Interviewer: What is the target, and where does the binder sit?

Designer: It is uL6, a protein of the large ribosomal subunit, from Pseudomonadota. The site spans several helices, nearby strands and a loop near the C-terminus, mixing hydrophobic patches with charged side chains. A 74-residue minibinder meets it with two helices. All structures and outcomes here are computed, and none comes from an assay.

Interviewer: The target sequence is: MSRIGRNPVVVPAGVTATVDGQTVKMKGPKGELSFTCPEEIEVKKGAAGIEVKPRDETKKAQAMWGMARTQILNLADGVTKGYAHTLEIHGVGFRAALKGKDTLQLQIGFSHDVIHKIPPGVDVKVAGAKQEVIEVSGIDKQRVGQVAAEIRASRPPEPYQGKGIRYRGEYIHRKEGKKK

The starting binder is: GRREYERRRLYEEFYRFERRQFREKRRVDRRYYRLFERGEFDERDQREYRRWYQEFWMYYNYRFDLLEERLERI

Modelled complex:
């Protein structure tokens, strides 16, 4: 089923949704989330669900409409099921460590450690025998996705040895070294 | 085979998009950080930066979702 439909976002059973001005709030079994729609978007709660429309026919408003609808869909899934990404660190001696509950420390081949502050609402765990697996989870898909992307951006996979941080299952383009 | 080729193509497209997005993010972050250093980061600048920041991540996540959907269809 396409996430970019024109139909209202259906509010699933067990989820309470309200709209106040530009802000959609959803409350479900795993917690509550809100999303404030961009100015280019008209939002209201109808009988069939949350309705979103672009306020005009500009290209920006059309683009914001599709993305806003997707974000609202993700609120509903987040408060019911939650979201997670698994990252894998590749490289000899590369590893992650948690410092308290809100700080991720990466040793990924630079002369200094890379430090990420973990925002509220996102859980980060380090796993694996060599501390090479990072699990990022939470109910806010945008926040979880952002944290995962920022961690990966610290050292994206490189094409020769595959060193770096990747999403689990990510294809890594590998280049052959120079032949003898 | 054909499926591996298509999978690679989708990831390469996403990589190019991602590199462009993070390059732009670094540029925008530096612009607002310079305003902050000069004491010129006023309330309007703060609202503009917050809006830009939210739209950036909304677009990134949307494109990542699109990649995932396409990968499932191969």
């Amino acid at each position: 089923m396409s996430r970019i439909g024109r139909n209202p976002v259906v509010v699933p059973a067990g989820v309470t949704a309200t709209v106040d001005g530009q802000t959609v709030k959803m409350k479900g079994p795993k917690g509550e989330l809100s999303f404030t729609c961009p100015e280019e978007i008209e939002v209201k709660k109808g009988a069939a669900g949350i309705e979103v429309k672009p306020r005009d026919e500009t290209k920006k408003a059309q683009a914001m409409w599709g993305m806003a609808r997707t974000q609202i869909l993700n609120l509903a899934d987040g408060v019911t099921k939650g979201y997670a990404h698994t990252l894998e660190i590749h490289g000899v001696g590369f590893r992650a460590a948690l410092k308290g509950k809100d700080t991720l420390q990466l040793q990924i081949g630079f002369s200094h450690d890379v430090i990420h502050k973990i925002p509220p609402g996102v859980d980060v765990k380090v796993a694996g025998a060599k501390q090479e697996v990072i699990e990022v989870s939470g109910i806010d898909k945008q926040r979880v996705g952002q944290v995962a992307a920022e961690i990966r951006a610290s050292r994206p996979p490189e094409p020769y040895q595959g060193k770096g941080i990747r999403y689990r299952g990510e294809y890594i383009h590998r280049k052959e070294g120079k032949k003898k | 085979g054909r499926r591996e080729y298509e999978r690679r193509r989708l990831y390469e497209e996403f990589y190019r998009f991602e590199r462009r997005q993070f390059r732009e993010k670094r540029r925008v972050d530096r612009r607002y950080y310079r305003l902050f250093e000069r004491g010129e980061f006023d309330e309007r600048d703060q609202r503009e930066y917050r809006r830009w920041y939210q739209e950036f991540w909304m677009y990134y996540n949307y494109r990542f979702d699109l990649l995932e959907e396409r990968l499932e269809r191969i």

Each variant is compared with the parent, the best design so far. What does E55M, in the binder's second helix, do?

Designer: Predicted binding is unchanged. Glu55 forms a salt bridge with the target's Lys60 and rests against Met64, but lies near the like-charged Glu40. Methionine keeps the Met64 contact and removes both attraction and repulsion, which may offset each other. A few contacts elsewhere also go, and the parent stays.

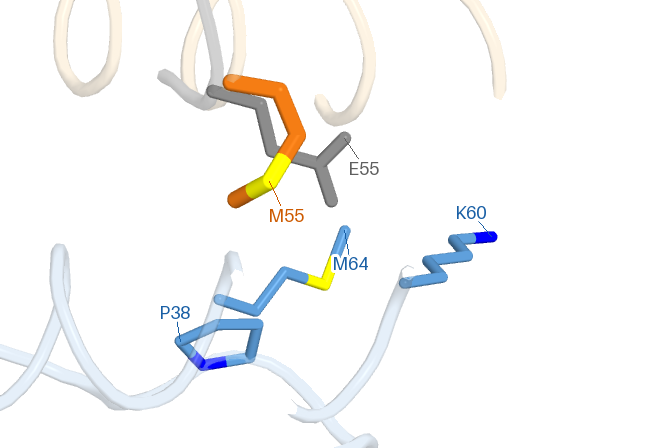
E55M beside target Pro38, Lys60 and Met64, with the old side chain gray, the new one orange and target residues blue. Throughout, dashed lines are the polar contacts of just the one model drawn; the discussion ignores those that don't recur across predictions.

Interviewer: And an aromatic ring there, E55F?

Designer: It is predicted to be harmless, with no gain. Phenylalanine gives up the salt bridge and lies against the target's Met64 and Met67. A large nonpolar side chain seems an adequate substitute, but Glu55 remains.

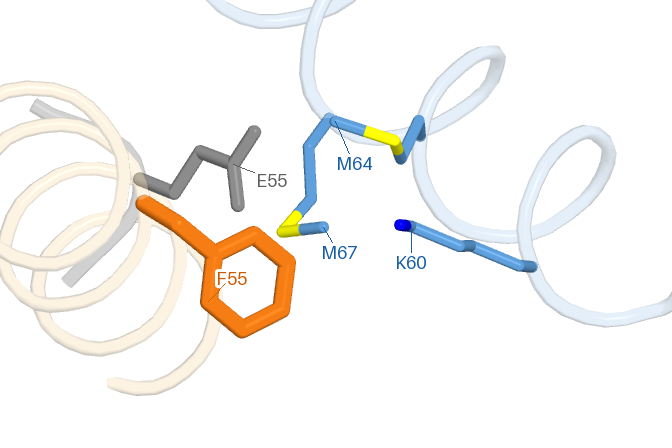
E55F with target Lys60, Met64 and Met67.

Interviewer: What about E18Q in the first helix, together with M58V in the second?

Designer: That variant ranks far lower. In the parent, Glu18 pairs with the target's Arg152, and Met58 nestles against the target's Phe35 and Met67. The variant cannot be placed reliably, so there are no new contacts to read. Valine is shorter and less suited to a helix, which may matter, but the two effects cannot be separated here.

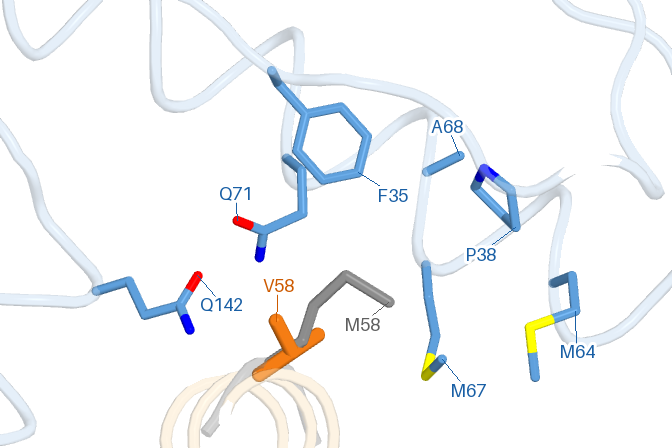
M58V among target Phe35, Pro38, Met64, Met67, Ala68, Gln71 and Gln142.

Interviewer: How do the neighboring changes M58A and Y59F fare together?

Designer: Predicted binding is reduced. Ala58 loses the target's Phe35 and Met67 and only grazes Gln142, while Phe59 does not hold the tyrosine's contact with Met67. Uncovering this hydrophobic patch is a plausible cause, though neither change can take the blame alone.

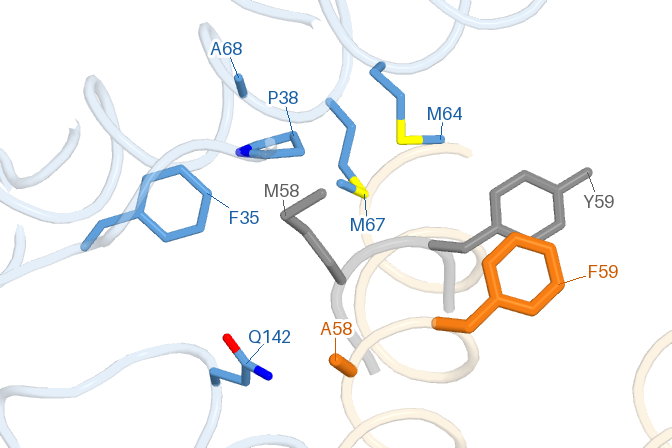
M58A and Y59F with target Phe35, Pro38, Met64, Met67, Ala68 and Gln142.

Interviewer: What happens with Y11W, in the first helix?

Designer: Predicted affinity increases, and this becomes the parent. Tyr11 lies against Glu170 and Tyr171 in the target's loop and hydrogen-bonds to the backbone of Gly169. Tryptophan lacks that bond here but extends the packing to the target's Tyr167, so its broader ring probably covers the surface better. Binder Arg8 also gains a hydrogen bond to target His173.

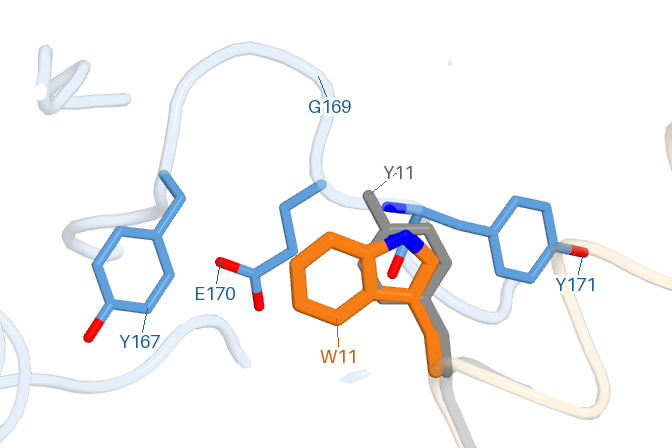
Y11W with target Tyr167, Gly169, Glu170 and Tyr171.

Interviewer: And F64L, in the second helix?

Designer: The change is predicted to be harmful. Phe64 sits against the target's His85 and Tyr167, which leucine hardly reaches. These rings appear to suit a flat aromatic partner, and new contacts along the target's loop do not make up the loss.

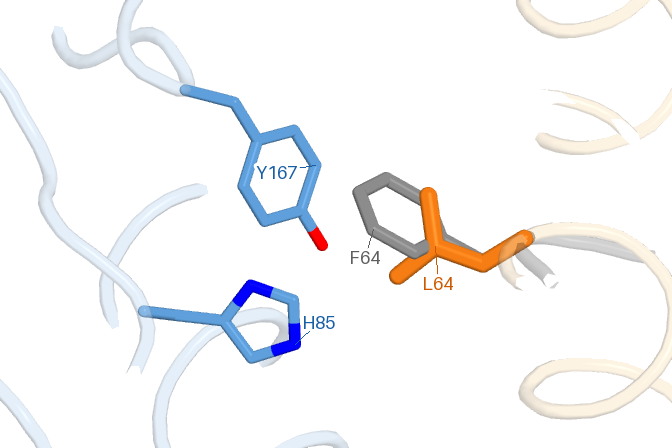
F64L with target His85 and Tyr167.

Interviewer: What does Y15N do in the first helix?

Designer: It is far more likely to bind, by the model, and Asn15 joins Trp11 in the parent. Tyr15 presses on the target's Arg152 and Glu170, hydrogen-bonding to Glu170 and the Tyr171 backbone. Asparagine keeps only the Glu170 bond. Meanwhile binder Trp11 gains a bond to the target's Gly169 backbone, and binder Arg8 loses its bond to His173. A smaller residue may let the helix settle against the loop, but the contacts alone do not explain so large a gain.

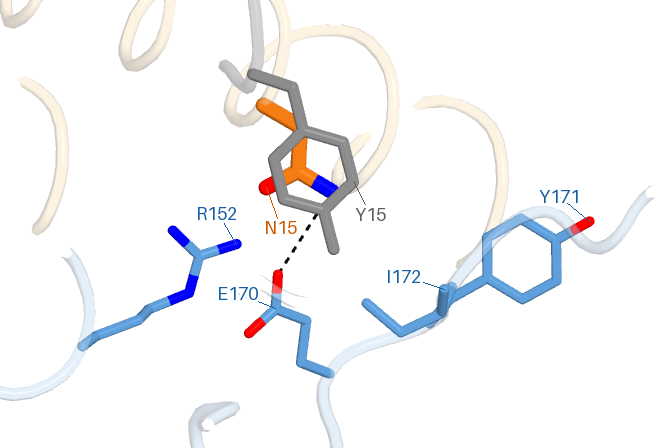
Y15N with target Arg152, Glu170, Tyr171 and Ile172.

Interviewer: Y53F removes a hydroxyl in the second helix. Does it matter?

Designer: Predicted binding is essentially unchanged. Tyr53 hydrogen-bonds to the target's Gln146 and Glu150, whereas phenylalanine simply leans on Gln146. Those bonds may be worth little more than bonds to water. Tyr53 stays.

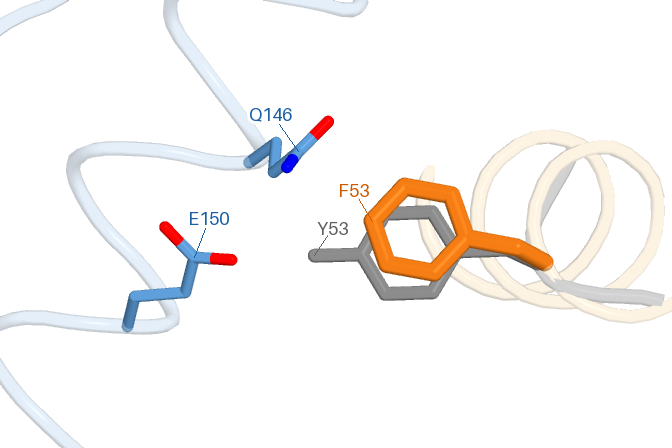
Y53F with target Gln146 and Glu150.

Interviewer: And R8K, early in the first helix?

Designer: It ranks level with the parent and is not kept. Both side chains lie along the target's Tyr171, suggesting that either long, positive residue can supply that contact.

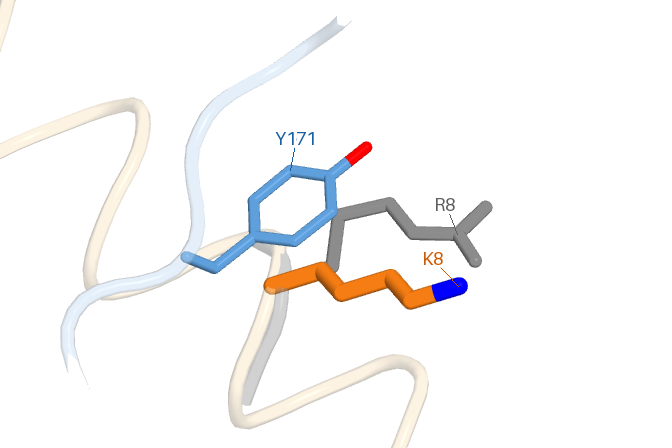
R8K with target Tyr171.

Interviewer: Further along that helix, what about F22L?

Designer: Predicted affinity decreases. Phe22 covers the target's Ala149 and Ala153, while leucine reaches only Ala153. Alanines a turn apart leave a shallow nonpolar surface on a helix, and a broad ring probably covers it better.

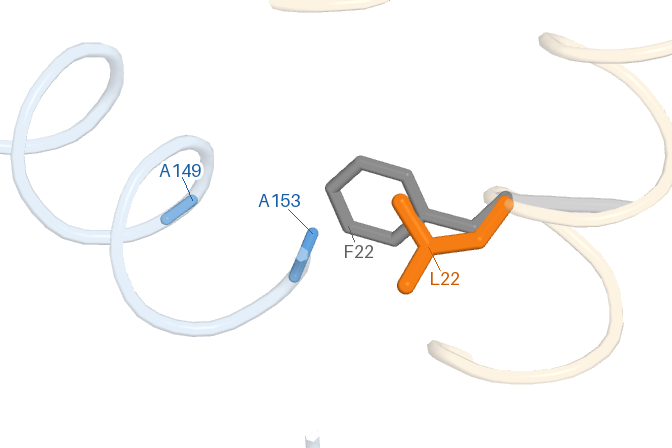
F22L with target Ala149 and Ala153.

Interviewer: How does E18Y compare?

Designer: It is predicted to be harmless, and the parent stands. The salt bridge to the target's Arg152 gives way to packing against that arginine and hydrogen bonds to the backbone of Ala149 and Ala153. The charge pair looks dispensable.

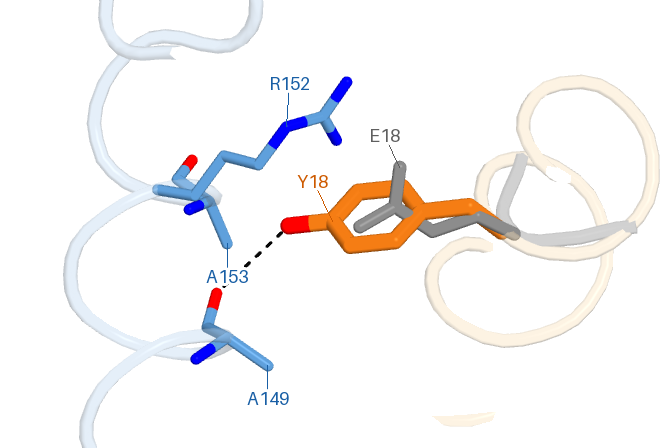
E18Y with target Ala149, Arg152 and Ala153.

Interviewer: What about Y59N, in the second helix?

Designer: The variant ranks about the same and is set aside. Asparagine still touches the target's Met67, as tyrosine does, so this position does not seem to need a ring.

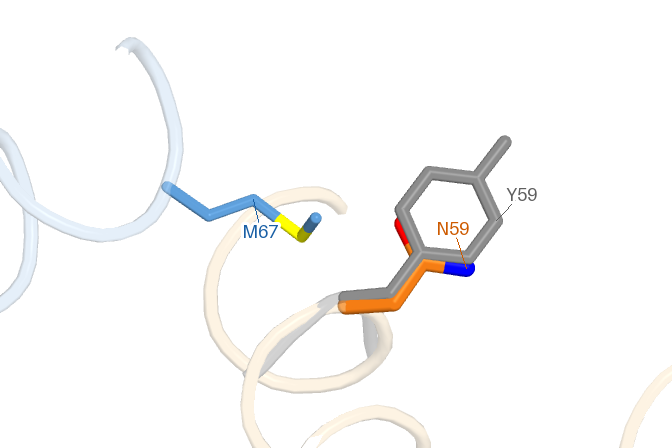
Y59N with target Met67.

Interviewer: And trimming a side chain with E18A?

Designer: Predicted binding is unchanged. Alanine loses the salt bridge to the target's Arg152 and makes no lasting contact of its own. Glu18 stays, but apparently contributes little. That casts suspicion on M58V in the earlier pair, although the parent and the substitution differ.

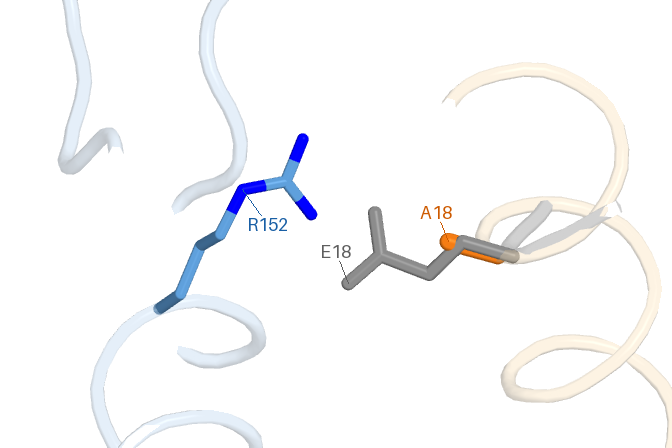
E18A with target Arg152.

Interviewer: What does the same trim do in E55A?

Designer: This variant is less likely to bind, by the model. Alanine loses both Lys60 and Met64 on the target. Methionine and phenylalanine, on an earlier parent, give up the salt bridge without penalty while still reaching Met64, so the packing is probably what counts.

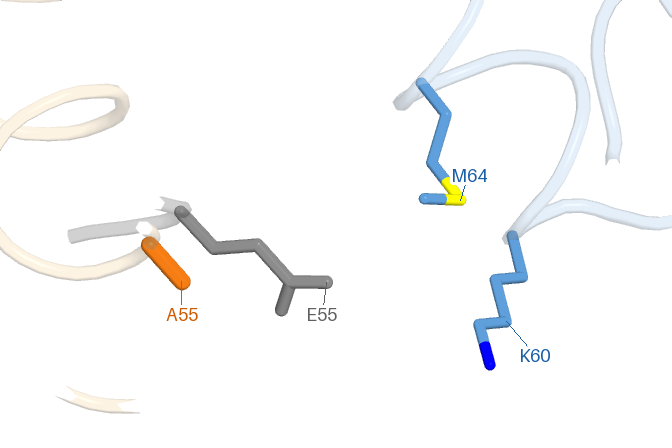
E55A with target Lys60 and Met64.

Interviewer: How about E18D combined with Y59E?

Designer: Together they are predicted to be helpful, and both enter the parent. Asp18 keeps the salt bridge to the target's Arg152 with a shorter reach, and Glu59 takes over the tyrosine's contact with target Met67. Binder Gln54 gains a hydrogen bond to the target's Thr36 backbone, and binder Met58 reaches target Ala68, while binder Tyr53 and Tyr60 lose hydrogen bonds. A small shift in seating may be responsible, but neither change can be credited alone.

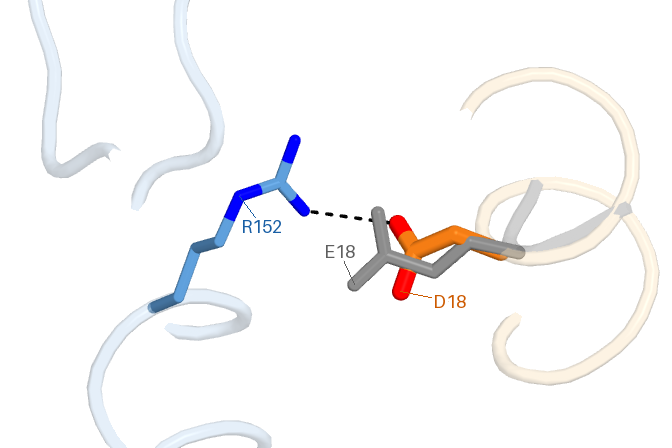
E18D with target Arg152.

Interviewer: And R7Y, near the start of the first helix?

Designer: It ranks alongside the parent and is not carried forward. Tyrosine preserves the arginine's hydrogen bond to the target's Gly169 backbone and adds packing against Gly169 and Tyr171. The contacts do not show why that brings no benefit.

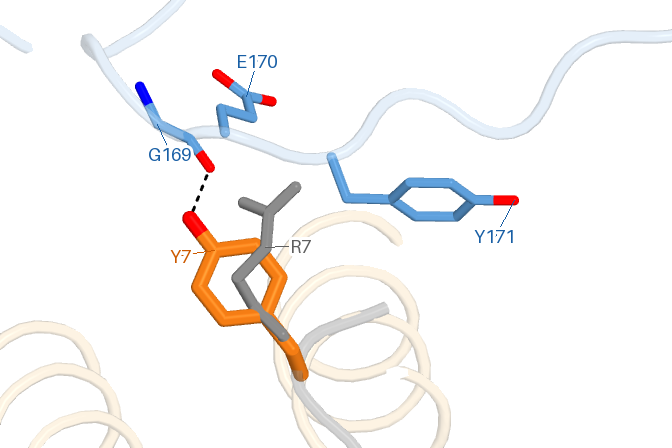
R7Y with target Gly169, Glu170 and Tyr171.

Interviewer: Which design is best overall?

Designer: The one carrying Y11W, Y15N, E18D and Y59E. It ranks far higher than the start, and its interface is predicted with confidence. Its sequence is: GRREYERRRLWEEFNRFDRRQFREKRRVDRRYYRLFERGEFDERDQREYRRWYQEFWMEYNYRFDLLEERLERI

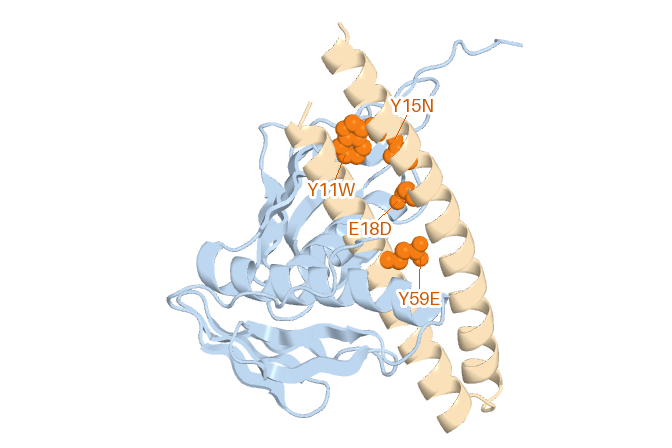
The final complex, with the target pale blue, the binder pale orange and the side chains changed by Y11W, Y15N, E18D and Y59E as orange spheres.

Interviewer: So what does this target want from a binder?

Designer: On the first helix, the predictions favor tryptophan at 11 against the target's Tyr167 and adjoining loop, a small polar asparagine at 15 by Glu170 and Arg152, and phenylalanine at 22 over Ala149 and Ala153. On the second, they favor phenylalanine at 64 against the target's His85 and Tyr167, a side chain at 55 long enough to reach Met64, and probably methionine at 58 by Phe35 and Met67. Binder Asp18 and Glu59 are favored as a pair, though both positions tolerate other residues, as do 7, 8 and 53. Binder Trp57 also packs broadly, but no variant tests it.

The predictions argue against leucine at 22 or 64, alanine at 55 and, less certainly, a shortened side chain at 58. On the whole, they favor keeping the nonpolar patches covered over preserving every salt bridge or hydrogen bond.